# Mutations in a minibinder against a bacterial methyltransferase

The target is a bacterial nucleotide-binding methyltransferase, or possibly one domain of it. The site runs along the edge of a β-sheet and onto the neighbouring loops and short helices.

Target sequence: MHHFLKANGTFIFSIEHPVFTAEGSQDFIYDEDGNIISFPVDHYFDSGKRTVHFLGQDMTKYHRTITQYFESLRQNGFRVDQLKEPTPGEEMQDIPGMRDEFRRPMMLIFSATNIK

Starting 94-residue minibinder: SDLDLSIRISKEGGKVSKIEIRFIIDDDVVVDVGFPPGNITPEFAVNYLIYIFERALKEILLARKNYDEEKFKELLEELKKNKDDILEELKNKN

Predicted structure:
Amino acid sequence: MHHFLKANGTFIFSIEHPVFTAEGSQDFIYDEDGNIISFPVDHYFDSGKRTVHFLGQDMTKYHRTITQYFESLRQNGFRVDQLKEPTPGEEMQDIPGMRDEFRRPMMLIFSATNIK
Amino acid sequence: SDLDLSIRISKEGGKVSKIEIRFIIDDDVVVDVGFPPGNITPEFAVNYLIYIFERALKEILLARKNYDEEKFKELLEELKKNKDDILEELKNKN
């Protein structure tokens, strides 16, 4: 159930980072030994549907640019106050897979104020 | 003022597609942060969500200047209390 914020209320939310969603696969490129080469970013300005292959199944996800998210918030009466691109802390680097999070951003967090 | 905390695990085709944490403080603050599981372990997902909550969200709320440390500590403790339940649900894909 969605609650409306009061005037000057704070709205903090996350999206899948546009860097993460742009190409569509949401996978690294690996060499033949299984080492990460890079994370692909492509078709960034072609917003819309993406198909992600996830544990043997297809999922529909959507890609939008950072500008599109920002302007949508402004057009709906929000002022964007902060962005955060979180990375794992140093204490988490020994958890399998955690170091790979420094190779590309997965999440983007908006902090906004309802100004309408 | 009541603390509303909810944790939602979304599934698509029997597989986890999203983990969302939502909380509301007195209709003044609405937080809706999700983690999209992928080729990651359940342990990775749970620990990273706790870290995001404890670090990134705290920093954002402090910048707002009416940060309520007692309320935030309650939220964090509730999340940590549910850690094993969240982990079990991620491992048991029905």

The binder's third strand pairs with the target's through backbone hydrogen bonds to target T10, I12 and S14. Its first helix lies alongside, reaching from target I12 and K84 past P88 to M92, M98 and E101.

Every structure and outcome here comes from computation, with nothing measured at the bench. Each variant is built on and compared with the parent, the best design up to that point. Mutations are always in the binder.

## V31T and A63I

The V31T/A63I variant's predicted affinity is lower than the parent's. In the parent, V31 on the pairing strand rests against target I12, while A63 in the helix only grazes target Q82. The variant cannot be placed reliably, so its contacts are unknown. A hydroxyl beside I12 or extra bulk at 63 could be responsible, and neither mutation is kept.

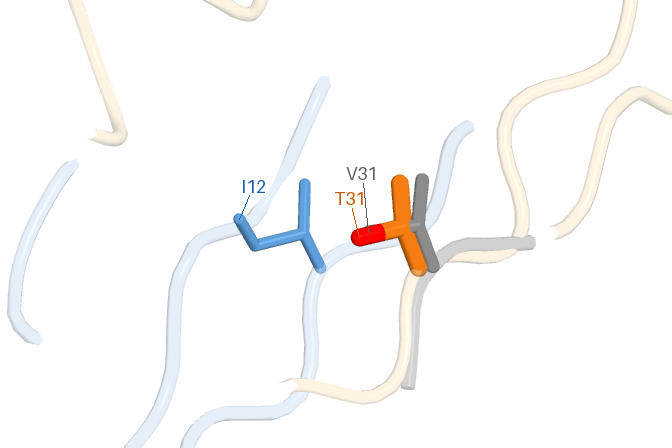
V31T beside target I12, with the old side chain gray, the new one orange and target residues blue, as in all the close-ups. These views use one predicted model apiece and draw its polar contacts as dashes; the text counts only contacts that most of the models share.

## V33I, Y51I and A56L

Here V33I, Y51I and A56L together raise predicted binding. On the strand, I33 keeps valine's contact with target S14 and extends to F13 and I109. In the helix, I51 gives up the tyrosine's contacts with target P88 and G89, holds M92 and adds E91. L56 leans on target K84 and P86, where alanine hardly reached the surface.

Longer aliphatic side chains at 33 and 56 plausibly fill spare room, though the credit cannot be divided. All three mutations carry forward.

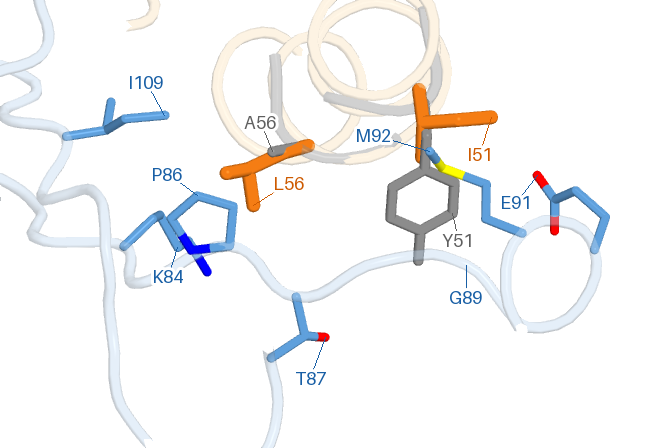
Y51I and A56L near target K84, P86, E91 and M92.

## G34T and F44H

All told, the G34T/F44H variant is expected to bind about as well as the parent. Position 34 hydrogen-bonds to target S14 through its backbone, as threonine or as glycine. H44 keeps the phenylalanine's contacts with target M98 and E101 and adds a hydrogen bond to E101. That bond brings no evident net gain in this pairing, and the parent stays.

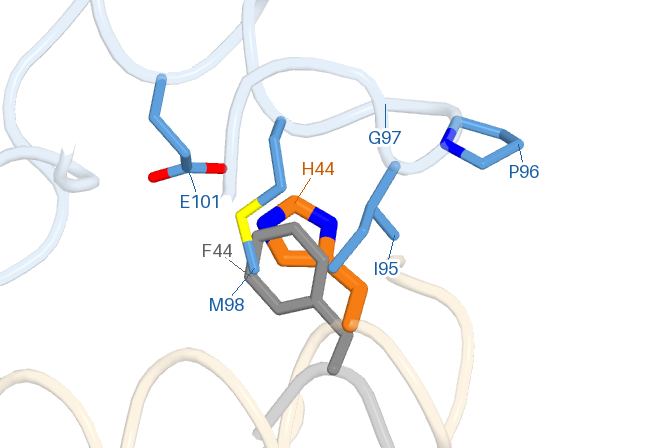
F44H beside target M98 and E101.

## F44H and E59L

The F44H/E59L variant's computed affinity is higher than the parent's. H44 again hydrogen-bonds to target E101. Further along the helix, E59 loses its salt bridge to target K84, and the leucine instead lies against target I12, Q82 and K84.

An exposed salt bridge often earns little once water is displaced, so covering I12 and the aliphatic stems of its neighbours may be worth more. The earlier neutral result with F44H points toward E59L without isolating it. Both are kept.

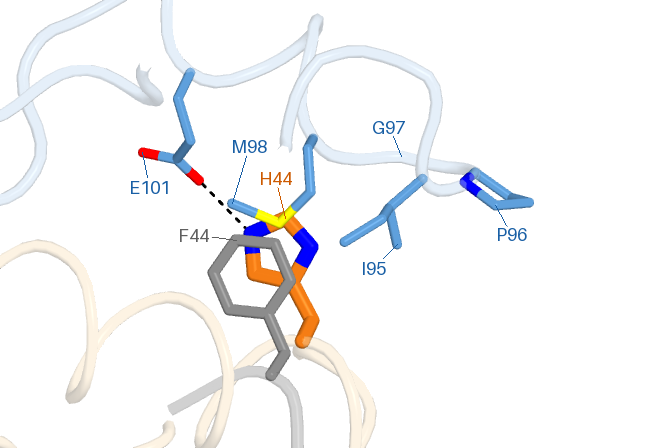
F44H with target I95, P96, G97, M98 and E101.

## G34N, H44W and I60F

Here G34N, H44W and I60F sharply lower predicted binding. In the parent, G34 bonds to target S14, H44 bonds to target E101, and I60 just brushes target I12. All three replacements are larger, so crowding is possible, but the variant has no dependable docked structure to show where. The parent stands.

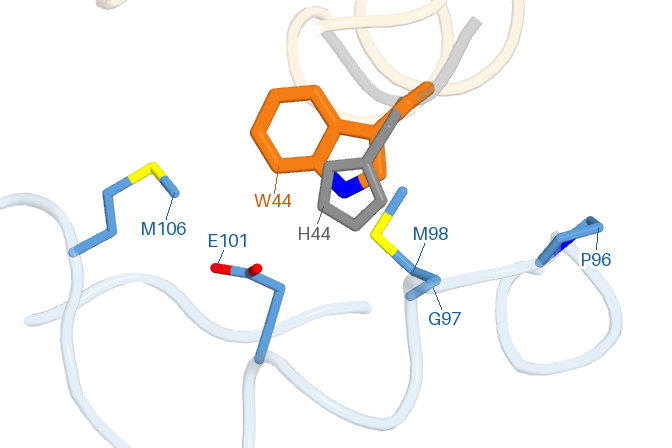
H44W near target M98, E101 and M106.

## F35V and H44Y

Overall, the F35V/H44Y variant is predicted to bind far more weakly. The parent's F35 lies against target M107, and valine may be too short to do the same. Tyrosine at 44 could overrun the space by target M98 and E101. With no trustworthy model of this complex, both remain guesses, and the pair is dropped.

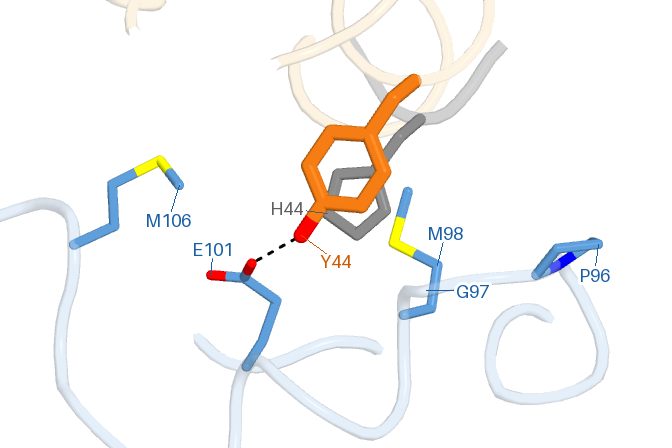
H44Y near target G97, M98 and E101.

## K58L and L59E

The K58L/L59E variant's modelled affinity falls far below the parent's. Position 58 has no consistent target contact as either residue. Glutamate at 59 restores the salt bridge to target K84 but gives up leucine's contacts with I12 and Q82. This fits a preference for a nonpolar residue at 59, although K58L could affect the binder itself. The parent keeps K58 and L59.

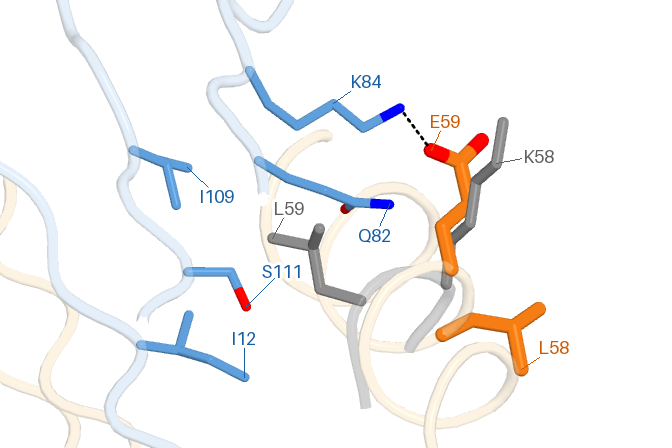
L59E and K58L, with target I12, Q82, K84 and I109.

## G34T and I51L

Here G34T with I51L improves predicted binding. T34 retains the backbone bond to target S14, and L51 meets the same target residues as isoleucine: P86, T87, P88 and M92. Binder R55 also settles against target K84, despite their like charges.

The contacts do not explain the gain. Leucine favors a helix more than isoleucine does, and threonine favors a strand more than glycine, so either may steady the bound shape. Both enter the parent.

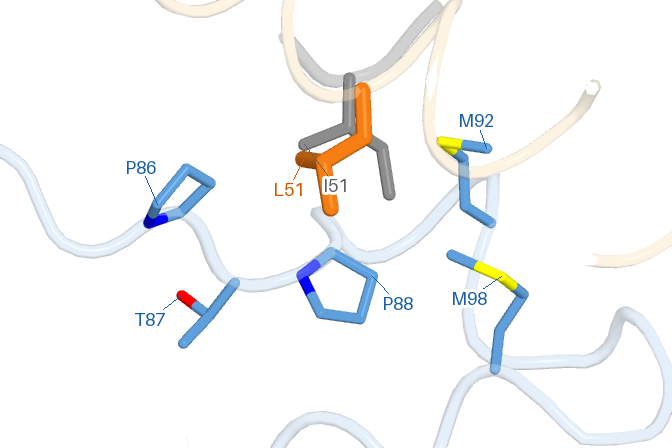
I51L against target P86, T87, P88 and M92.

## N47M

On balance, the N47M variant is expected to bind much more weakly. Binder N47 touches target M92, I95 and M98, an apparently inviting place for a hydrophobic residue. Yet methionine loses I95, while binder H44 loses its hydrogen bond to target E101 and binder Y48 its bond to the backbone of target M107. The longer side chain seems to disturb how this end of the helix sits. N47 stays.

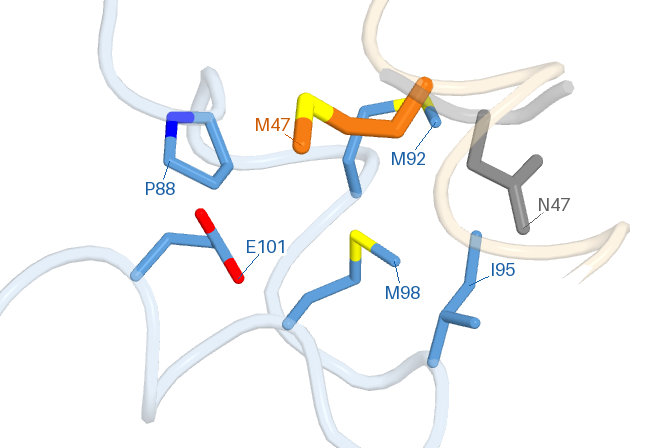
N47M among target M92, I95 and M98.

## L51Y

The L51Y variant's predicted affinity is far lower than the parent's. Tyrosine keeps leucine's contacts, reaches target M98 and hydrogen-bonds to target E101, but binder Y48 loses its bond to the M107 backbone. The ring may fit only by shifting its neighbours, a cost that the added contacts would not repay. L51 is retained.

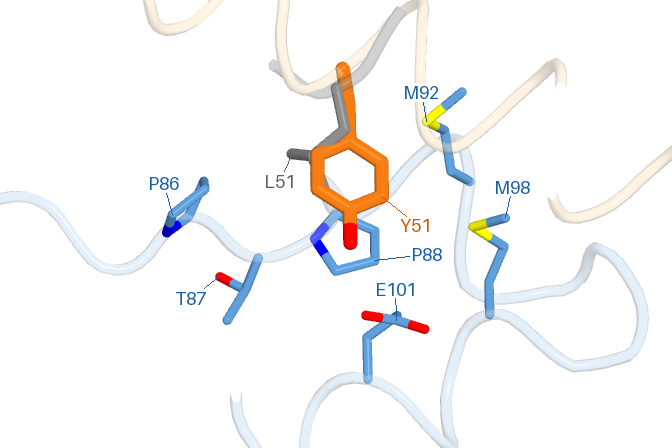
L51Y with target P88, M92, M98 and E101.

## D32M

Here D32M leaves computed binding essentially steady. Both residues make the same backbone hydrogen bonds to target I12 and S14. The position appears to work through its main chain, which would explain why removing a charge matters so little. The parent is unchanged.

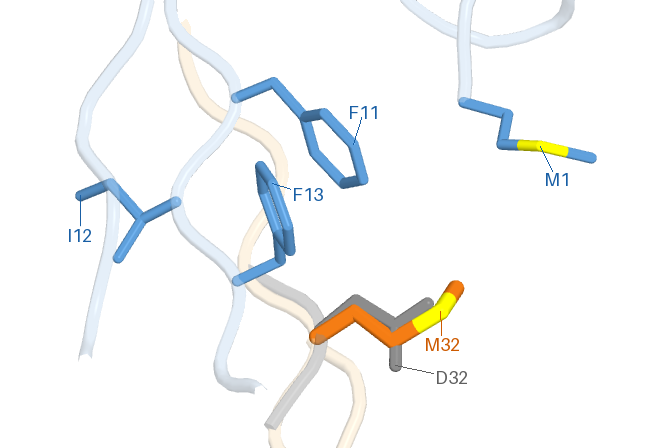
D32M alongside target F11, I12 and F13.

## I24V and V29N

Taken together, I24V and V29N give a variant predicted to bind far more weakly. Position 24 has no stable target contact before or after. V29 lies against target T10, which asparagine scarcely reaches, and binder L59 and L62 both lose target Q82. Asparagine is a poorer strand former and may loosen the pairing, while I24V might weaken the binder's own packing. Neither is adopted.

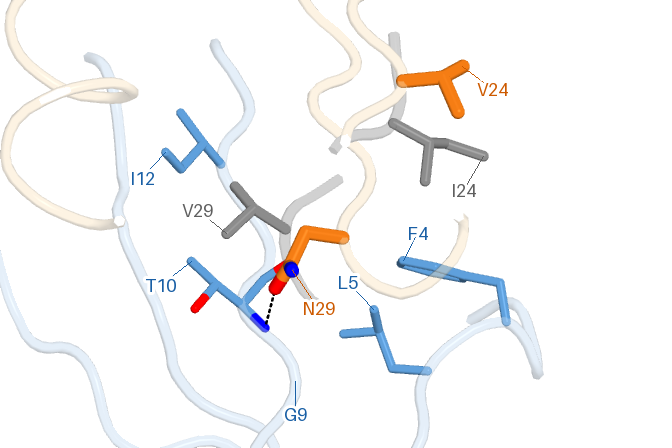
V29N and I24V, with target L5, G9, T10 and I12.

## L51A

The L51A variant's expected affinity drops far below the parent's. Alanine still touches target P88 and M92 and gains a backbone hydrogen bond to G89, but it loses P86 and T87. Binder Y48 again loses its bond to target M107. Alanine is an excellent helix former, so helix preference alone cannot account for this position. With the tyrosine result, this suggests a hollow that needs filling but has limited room. Leucine remains.

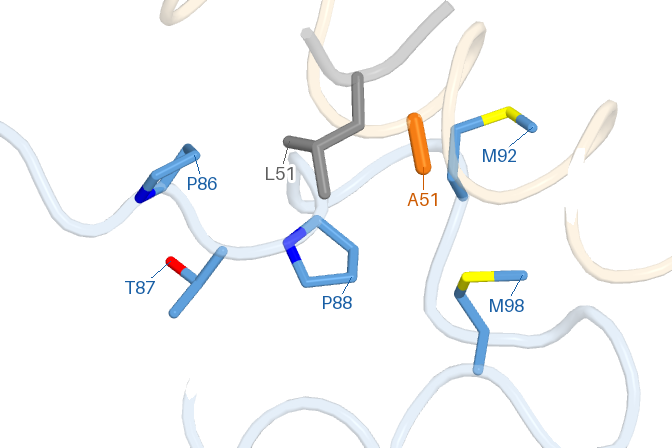
L51A facing target P86, T87, P88 and M92.

## E12D, D27N and V31K

Here E12D, D27N and V31K greatly reduce predicted binding. In the parent, binder E12 skims target Q57 and M59, binder D27 meets target K6, and V31 covers target I12. The variant's placement is too uncertain to read. A charge against I12 is a reasonable suspect, echoing V31T, but neither substitution at 31 is tested alone. All three are discarded.

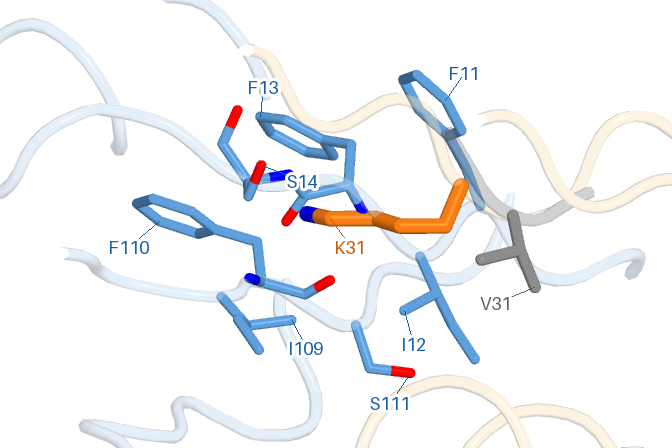
V31K near target I12, S14 and I109, with the variant laid onto the earlier design's pose.

## E12H and I33N

In sum, the E12H/I33N variant is modelled as binding more weakly. Histidine loses what little contact binder E12 had. N33 leaves target F13 and only grazes S14 and M107, and the backbone bonds from binder D28 and V30 to target T10 disappear. A polar residue at 33 may unsettle the strand pairing, though E12H could contribute. The parent holds.

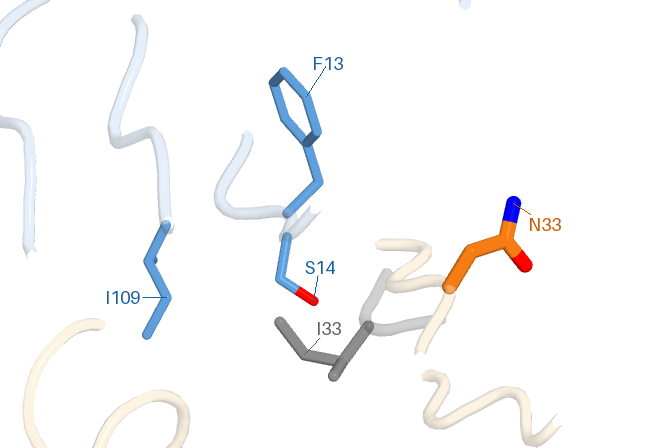
I33N beside target F13, S14 and I109.

## I33V and N47Y

The I33V/N47Y variant's computed affinity is much lower than the parent's. V33 keeps target S14 but no longer reaches F13. Y47 touches target I95 and M98 but loses M92. Either change could matter, and the result is consistent with N47M in suggesting that 47 takes bulk poorly. Neither goes forward.

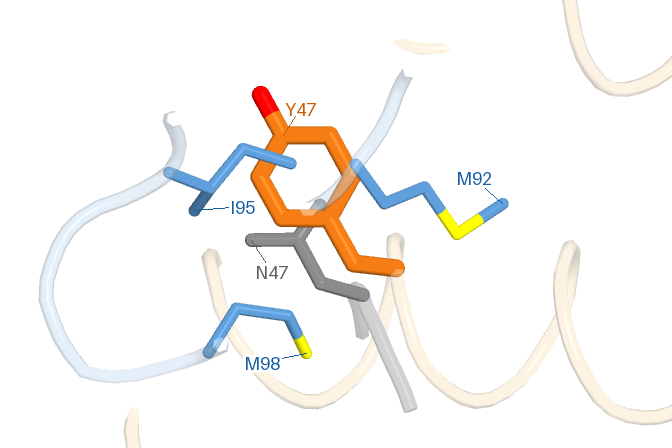
N47Y near target M92, I95 and M98.

## K15R

Here K15R strengthens predicted binding. K15, on the binder's second strand, makes only glancing contact with target Q57, whereas arginine lies against target L55. Elsewhere binder L56 gains target I109 and binder N47 loses target M98. The charge is unchanged, so the benefit may come from arginine's longer reach and flat guanidinium group covering the leucine. R15 joins the parent.

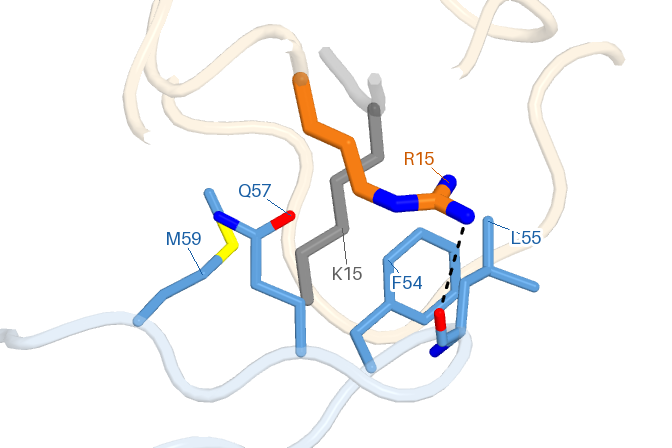
K15R near target F54, L55, Q57 and M59.

## D32Q

All told, the D32Q variant is predicted to bind no differently. Glutamine loses the aspartate's contact with target F11 but preserves the backbone bonds to I12 and S14. As with methionine, the side chain seems to matter little, and D32 stays.

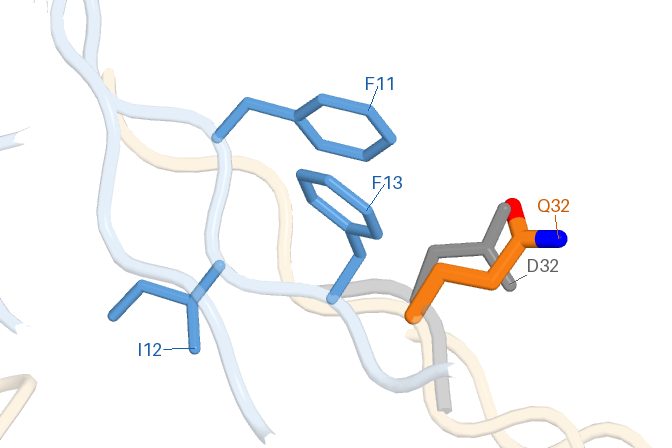
D32Q alongside target F11, I12 and F13.

## The resulting design

The best design overall is the K15R variant, which also carries V33I, G34T, F44H, Y51L, A56L and E59L relative to the start. It is predicted to bind far better than the starting design, and its interface is modelled with confidence.

Final sequence: SDLDLSIRISKEGGRVSKIEIRFIIDDDVVVDITFPPGNITPEHAVNYLILIFERLLKLILLARKNYDEEKFKELLEELKKNKDDILEELKNKN

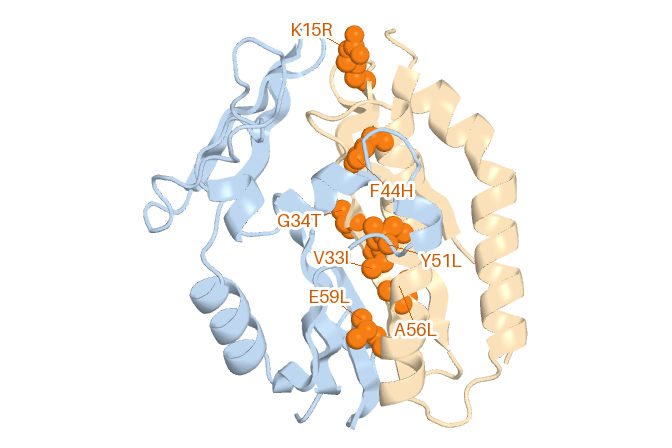
The final complex, with the target pale blue, the binder pale orange and side chains that differ from the start as orange spheres.

## What this target wants

The predictions favor a binder strand whose backbone, at 28, 30, 32 and 34, pairs with target T10, I12 and S14. Position 32 accepts aspartate, methionine or glutamine. The favored designs have valine at 29 and 31, isoleucine at 33 and phenylalanine at 35, covering target T10, I12, F13 and M107. Polar replacements at 29, 31 and 33 look best avoided, though each comes with other mutations.

On the helix, the clearest preference is leucine at 51, against target P86 to P88 and M92, where alanine appears too small and tyrosine too large. With less direct evidence, the predictions favor leucine at 56 by target I109, and leucine at 59 by I12 and Q82 over a salt bridge to K84. Near target I95, M98 and E101 they favor compact polar residues, N47 and H44, beside a Y48 that bonds to the M107 backbone. Larger residues at 44 and 47 occur only in variants predicted to bind much more weakly. At the rim, arginine is preferred to lysine at 15, against target L55.